Sequence changes in a minibinder against a Streptomyces SCP domain-containing protein

The target was an SCP domain-containing protein from Streptomyces: MRQNGLRTTGLGGWMAAVMVAAALAPGAAARAAVPPSAAIGEQAEAAAAVRKPEINGFMTIVNKARADVGVLPLVWDDTLTAHARHWARLRVDDCGLIHSNSRYGENLAKGTSADFSMPDAARLWVEEKPDYDRAANSCVKGKPCLHYTQVVWRTSTRVGAAKVRCGNGWTYVVANFDPPGNWVGRRPY

The starting binder had 64 residues: MSEEKKPQKYEVTDSNGKEYTIDGPLLNGDNEFIVSEEEYEKIKKENPELAKEFPFIILSAKER

The two are predicted to dock like this:
Amino acid sequence: MRQNGLRTTGLGGWMAAVMVAAALAPGAAARAAVPPSAAIGEQAEAAAAVRKPEINGFMTIVNKARADVGVLPLVWDDTLTAHARHWARLRVDDCGLIHSNSRYGENLAKGTSADFSMPDAARLWVEEKPDYDRAANSCVKGKPCLHYTQVVWRTSTRVGAAKVRCGNGWTYVVANFDPPGNWVGRRPY
Amino acid sequence: MSEEKKPQKYEVTDSNGKEYTIDGPLLNGDNEFIVSEEEYEKIKKENPELAKEFPFIILSAKER
């Protein structure tokens, strides 16, 4: 049971007219309004940044795919993540599958499951590998493969990604890559 | 690349036991459907119970 509220060792017992004292010392003021903070926490979590274990799962999947073809790993990048988050929030009404007009490489995914995750998206993207014909440098017979080729694009060095739950119940994942890949006529590796 | 994902018809059963046939690839071992936006809108219009019963995934990648 995680009951952080049961740890009363700090500044003593509670005192309660905590209202946190609007302009008061930060520590003393912290007791005024828990419920609004809880409500804010829920809003923040609904629209918040993706948690570290999910990021680690995503990075493990994309960088394994790169290692499998002899390409250096991507580095997680906060600027690209901020862009991905901003774009995801702009699409939050219905998870519209619309690419941003940025110079970055971009992979999108959306799923109806509330627990659709960034690792899930990465897995689906790299699972396109059998549909990429490297000898021909093309996708197999009208099969999509460009999520995979962007993931393993040799000259892309950074990635950022974000996830949002949309108003229509879908979950939306955006990943941005820099430098961009998927140049027509060029090989990913 | 020896394996190709081919367009196929798949039978799925909703929670009422009614069977449907749907075009499109399936994820291995699951009732998850990867479809285009157009395919999903058609499914949703013609069979809203199917659209509720099964997970759907739509992907898009940028090309330059």

All structures, and the effect of every swap, were inferred from computational predictions of the interface and were not measured.

The first mutant carried P25->K, in the binder's third strand, where proline had no stable contact with the target. It ranked higher than the starting design and became the parent sequence. Lysine made no stable contact either, although binder L59 now also reached target L124. Unlike proline, lysine has a backbone NH available for strand pairing, so the benefit may have come through the binder's fold.

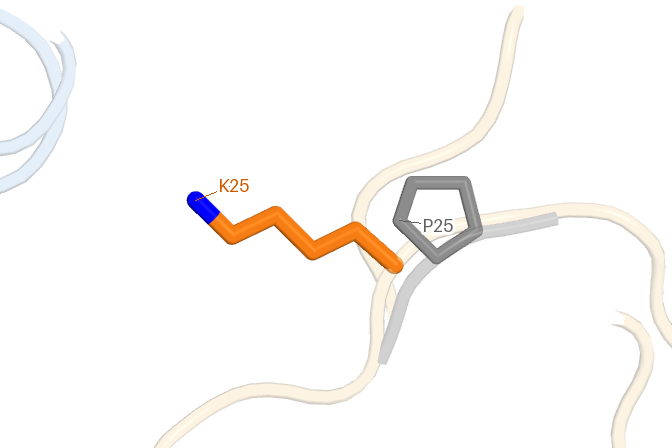
P25->K is shown with the old side chain in gray and the new in orange; target residues, blue in these close-ups, are too distant to be drawn here. Each close-up shows one of several predicted models, with close polar atoms joined by dashes; only those that persist from model to model count as bonds in the text.

The swap T13->I replaced a first-strand threonine that lay outside the interface. Predicted affinity was lower, and threonine was kept. Isoleucine also found no steady partner on the target, so the contacts did not explain the loss.

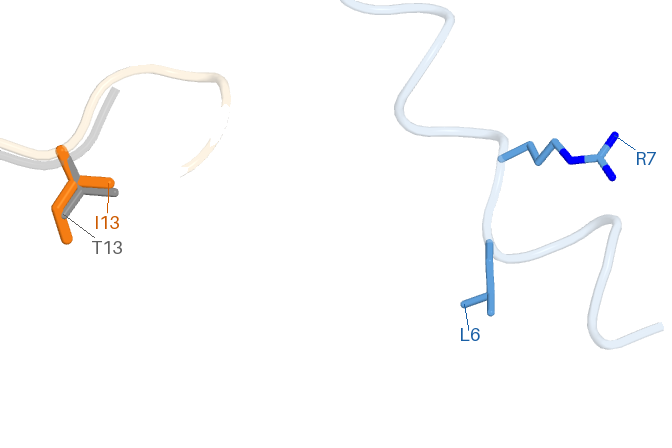
T13->I is shown with target L6 and R7.

In M1->G/E11->L/L59->Y, only L59 had been an interface residue, resting against target A109, L124, W125 and H147 from the binder's fifth strand. The mutant ranked far lower and was discarded. It could not be placed reliably on the target. Tyrosine may have been too large for the leucine's mostly hydrophobic site, but that swap was not tested alone.

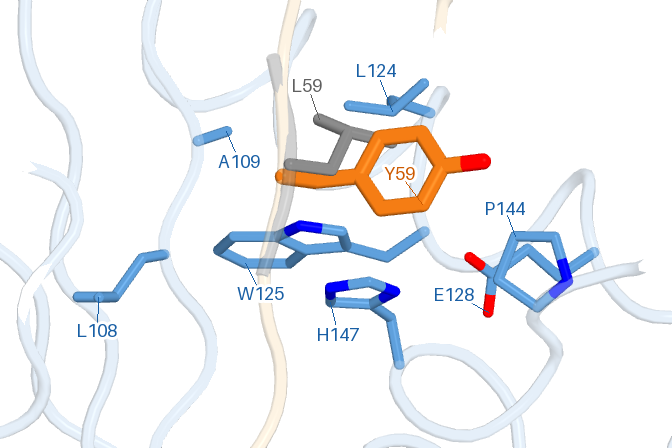
L59->Y is shown among target residues including A109, L124, W125 and H147.

I57->V shortened a fifth-strand side chain that lay against target F116 and L124. This lowered predicted affinity, and the parent sequence was unchanged. Valine touched the same two residues, but the binder shifted. With one carbon fewer, it may have filled this hydrophobic patch less well in this sequence background.

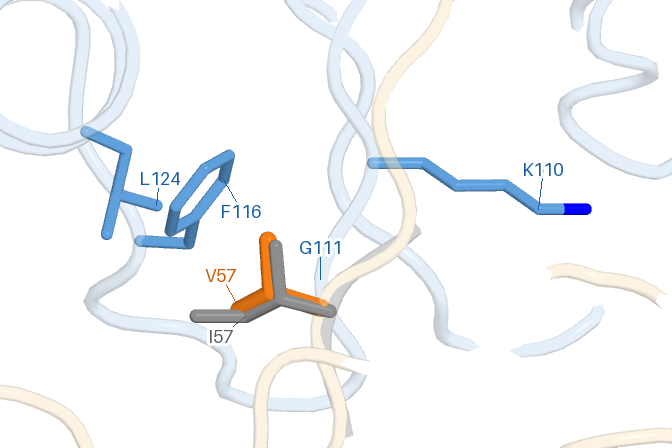
I57->V is shown with target K110, G111, F116 and L124.

The next mutant combined F54->M/I57->F/K62->V. Binder F54, in a loop, had only grazed target T112, while I57 contacted target F116 and L124. Binder K62, in the fifth strand, lay along target H99 and E106 and hydrogen-bonded through its side chain to the target backbone at S100 and S102. Predicted affinity was far lower, and the swaps were dropped. No dependable binding arrangement emerged. Valine cannot supply lysine's side-chain hydrogen bonds, and phenylalanine may have crowded position 57, but these effects could not be separated.

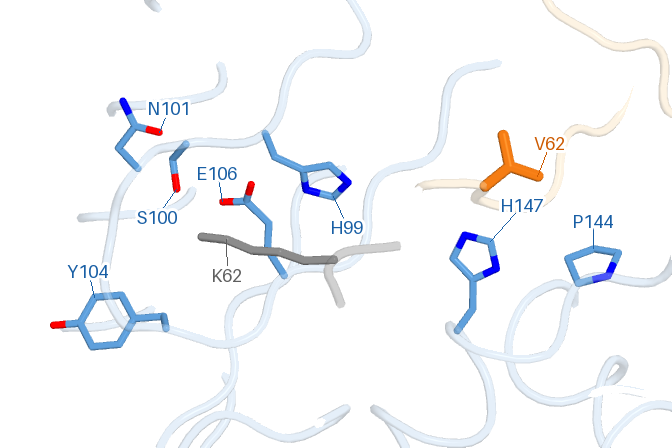
K62->V is overlaid on the parent complex, with target residues including H99, S100, Y104 and E106.

Y40->A removed an aromatic ring from the binder's first helix, where it had leaned on target W170. The mutant ranked far lower, so tyrosine stayed. The binder's position on the target became uncertain, suggesting that the ring anchored the helix to the tryptophan, supported the binder's own fold, or both.

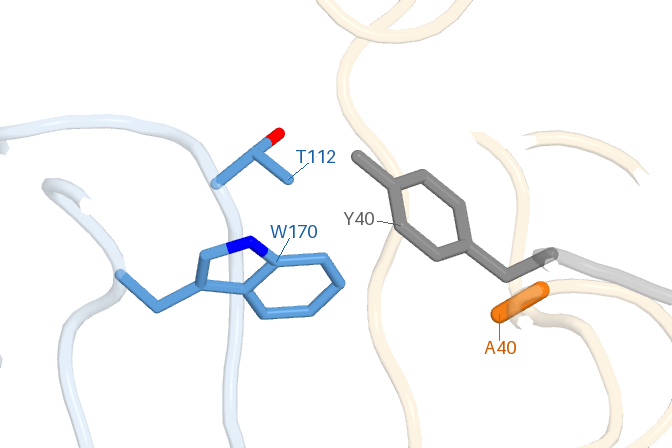
Y40->A is shown with target T112 and W170.

I34->V/E37->L/Y40->L altered the same tyrosine, its helical neighbor E37, which formed a salt bridge with target K110, and fourth-strand I34, which brushed target L124. A large fall in predicted affinity followed, and none of the swaps was kept. The complex was no longer well defined. Leucine offers neither a negative charge nor an aromatic face, and either loss could have contributed.

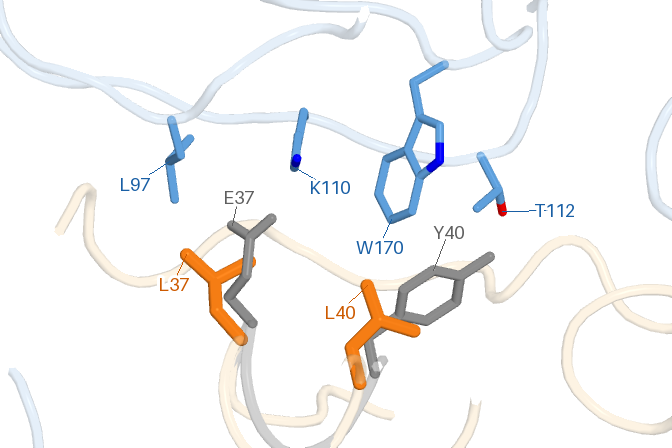
E37->L and Y40->L are overlaid on the parent complex, with target L97, K110, T112 and W170.

F56->L changed the loop residue just before the fifth strand, whose backbone hydrogen-bonded to target T112. It ranked lower than the parent sequence and was set aside. The mutant had no reliable placement, even though leucine can make the same backbone bonds. The ring may therefore have helped hold the loop in shape.

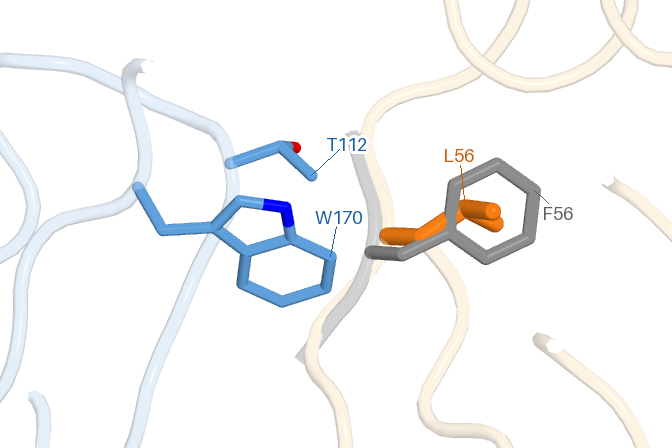
F56->L is overlaid on the parent complex, with target T112 and W170.

At the binder's C terminus, R64->Y replaced an arginine that hydrogen-bonded to the target backbone at S102, R103 and Y104. It also lay against target R103, P180 and W183 and paired its own backbone with target N182 and V184. Predicted affinity was lower, and arginine remained. Tyrosine held no lasting contact, the binder moved, and binder L59 lost touch with target L124. A rigid ring probably could not follow the path of the flexible arginine.

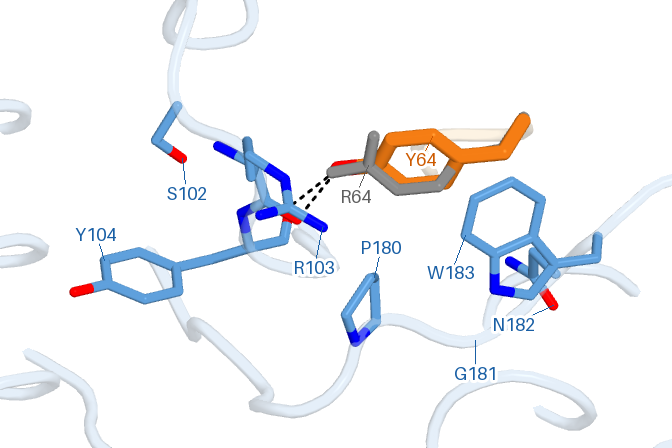
R64->Y is shown with target residues including S102, R103, Y104, P180 and W183.

K9->V/L27->I/I57->V involved three binder strands. K9 had no regular target contact, L27 touched target L124, and I57 touched target F116 and L124. The combination ranked higher, and all three swaps entered the parent sequence. V9 stayed outside the interface, and I27 and V57 kept the same partners, leaving the gain unexplained by contacts. Since I57->V alone had ranked lower, one or both accompanying swaps apparently compensated, perhaps because beta-branched residues favor strands or because I27 adjusted the fit around target L124.

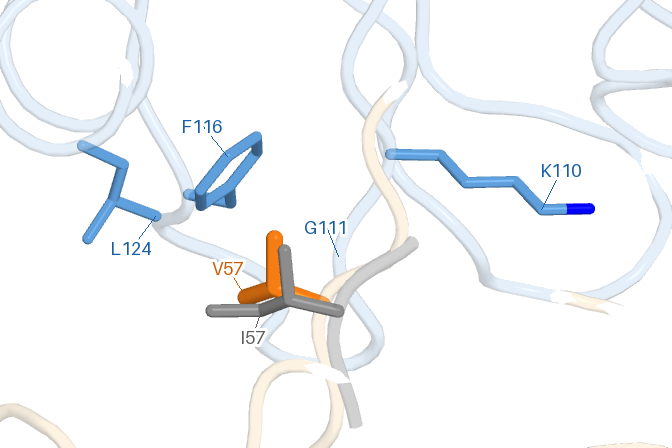
I57->V is shown in the triple mutant, with target K110, G111, F116 and L124.

E3->Q/E53->D/F56->Q changed two glutamates away from the interface and the loop phenylalanine whose backbone bonded to target T112. Predicted affinity dropped sharply, and the mutant was rejected. Its binding mode was unresolved. The result agreed with a shaping role for the F56 ring, although the other swaps may have added to the loss.

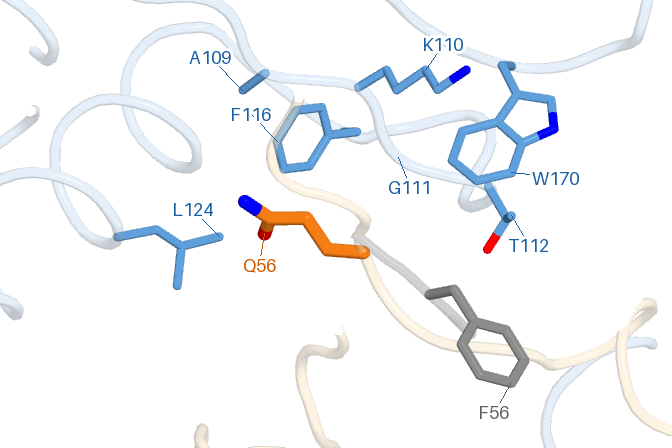
F56->Q is overlaid on the parent complex, with target residues including T112, F116 and W170.

In F54->K/L59->Q/K62->I, the old phenylalanine had lightly touched target T112, and the leucine had sat against target A109, W125 and H147. The lysine had contacted target H99 and E106 and bonded to the target backbone at S100 and S102. This mutant ranked far lower and was not carried forward. No trustworthy complex was predicted. Putting a polar group in a hydrophobic site and a hydrocarbon among hydrogen-bond acceptors were both plausible causes.

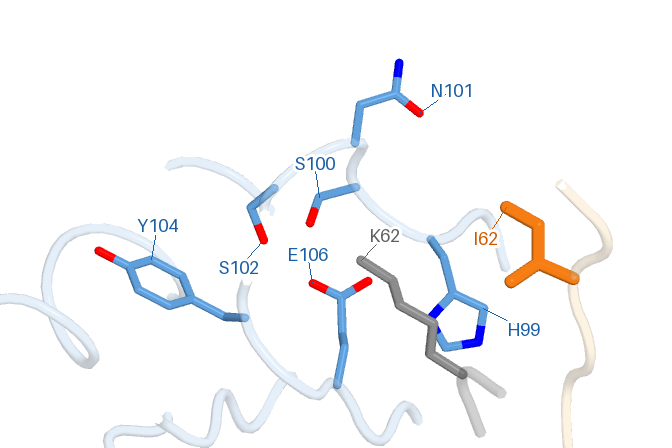
K62->I is overlaid on the parent complex, with target residues including H99, S100, S102 and E106.

A61->Y enlarged a fifth-strand residue that touched target L146 and H147 and bonded to the latter through its backbone. The ranking was essentially unchanged, and alanine was retained. Tyrosine preserved those contacts and added a backbone hydrogen bond to target H99 as the binder shifted. The site seemed to have room for a ring without rewarding it.

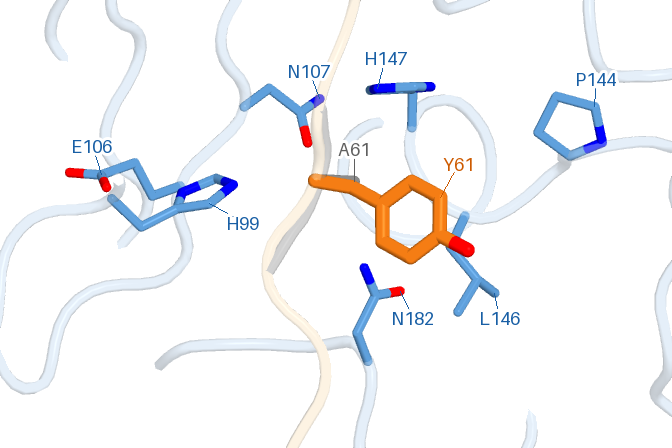
A61->Y is shown with target residues including H99, L146 and H147.

The adjacent swap S60->L replaced a serine that nestled against target L97, H99 and L108 and hydrogen-bonded to H99 through its side chain. Leucine gave lower predicted affinity and was not adopted. It kept the same neighbors and the backbone bonds to target L108 and H147, but the hydroxyl bond was lost and the binder moved. A new backbone bond from binder K62 to target H99 evidently did not compensate, suggesting that a small polar residue suited position 60 better.

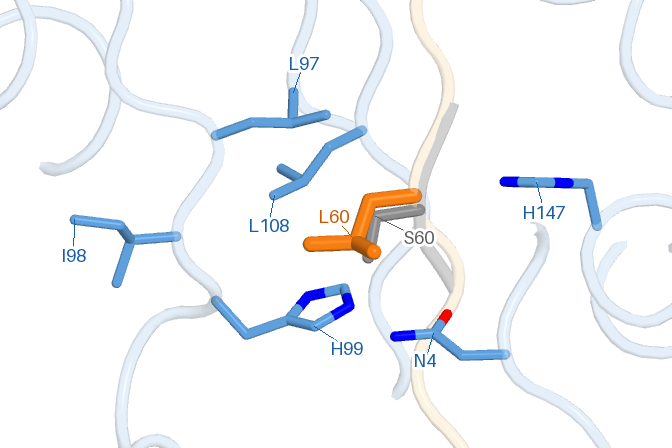
S60->L is shown with target residues including L97, H99, L108 and H147.

D14->S changed a first-strand aspartate with no persistent target contact. The mutant ranked far below the parent sequence and was discarded. Its placement on the target was unreliable. Interface contacts offered no explanation, though the aspartate may have stabilized a nearby turn in the binder.

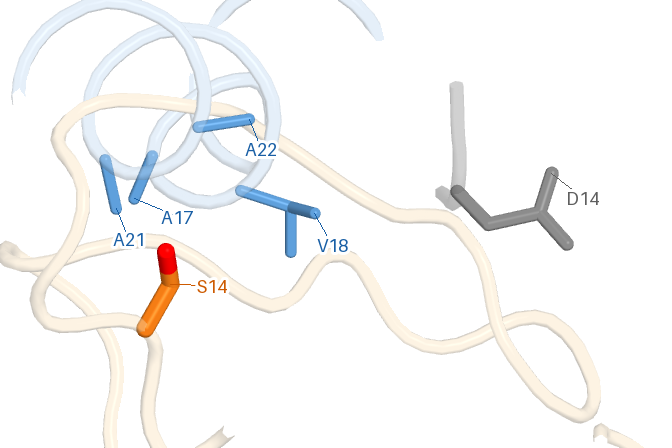
D14->S is overlaid on the parent complex, with target A17, V18, A21 and A22.

E53->Q neutralized a glutamate in the binder's second helix, also without a persistent target contact. Predicted affinity was higher, and the swap joined the parent sequence. Glutamine remained outside the interface while the binder settled into a shifted position, so any benefit of removing the charge was probably indirect.

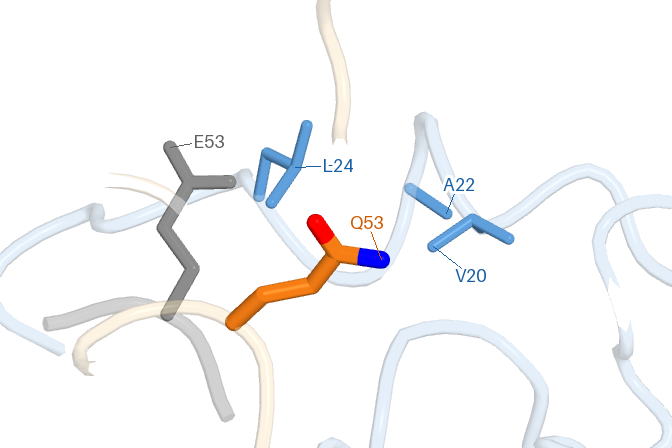
E53->Q is shown with target V20, A22 and L24.

E39->M/A51->L/R64->M changed two helical residues that did not engage the target, along with the terminal arginine. That arginine lay against target R103, P180 and W183 and bonded to the target backbone at R103, Y104, N182 and V184. The mutant ranked higher, and all three swaps were kept. In a shifted complex, binder M64 rested on target P180, N182 and W183 and retained only the backbone bond to N182, while binder K62 lost its bond to target S100. Flexible methionine may have fitted this surface where tyrosine had not. M39 and L51 made no steady target contact but could have stabilized the helices, so the gain could not be assigned to one swap.

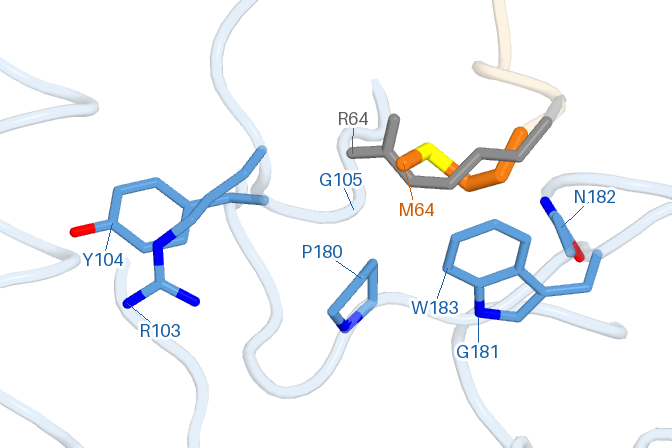
R64->M is shown with target residues including R103, P180, N182 and W183.

The best design carried K9->V/P25->K/L27->I/E39->M/A51->L/E53->Q/I57->V/R64->M and ranked far higher than the start, with a confidently predicted interface. Its sequence was: MSEEKKPQVYEVTDSNGKEYTIDGKLINGDNEFIVSEEMYEKIKKENPELLKQFPFVILSAKEM

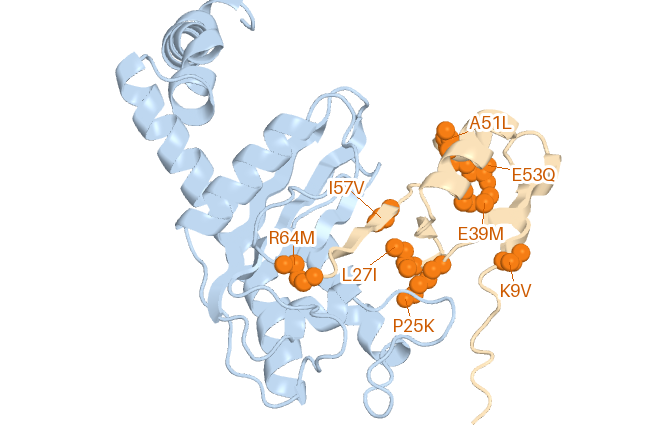
The final complex is shown with the target in pale blue, the binder in pale orange, and side chains that differ from the start as orange spheres.

Overall, the predictions favored an extended segment at binder positions 56 to 64, hydrogen-bonded through its backbone to target E106, L108, K110, T112, H147 and N182. Its hydrophobic contacts came from aliphatic side chains: valine or isoleucine at 57, depending on background, against target F116 and L124; isoleucine at 58, never varied, against target L97, K110 and W170; and leucine at 59 against target A109, W125 and H147. The favored polar residues were serine at 60, bonding to target H99, and lysine at 62, reaching the target backbone. Position 61 accepted alanine or tyrosine, and 64 suited a long, flexible side chain. Around this segment, the best design had F56 in the loop, Y40 against target W170, E37 paired with target K110, and I27 and I34 against target L124.

The predictions disfavored removing the aromatic ring at binder position 40 or 56, and placing leucine at 60 or tyrosine at 64. Every mutant that replaced L59 or K62 ranked far lower, although each carried other swaps too. Positions outside the interface also mattered: T13->I and especially D14->S lowered predicted affinity, whereas P25->K and E53->Q raised it.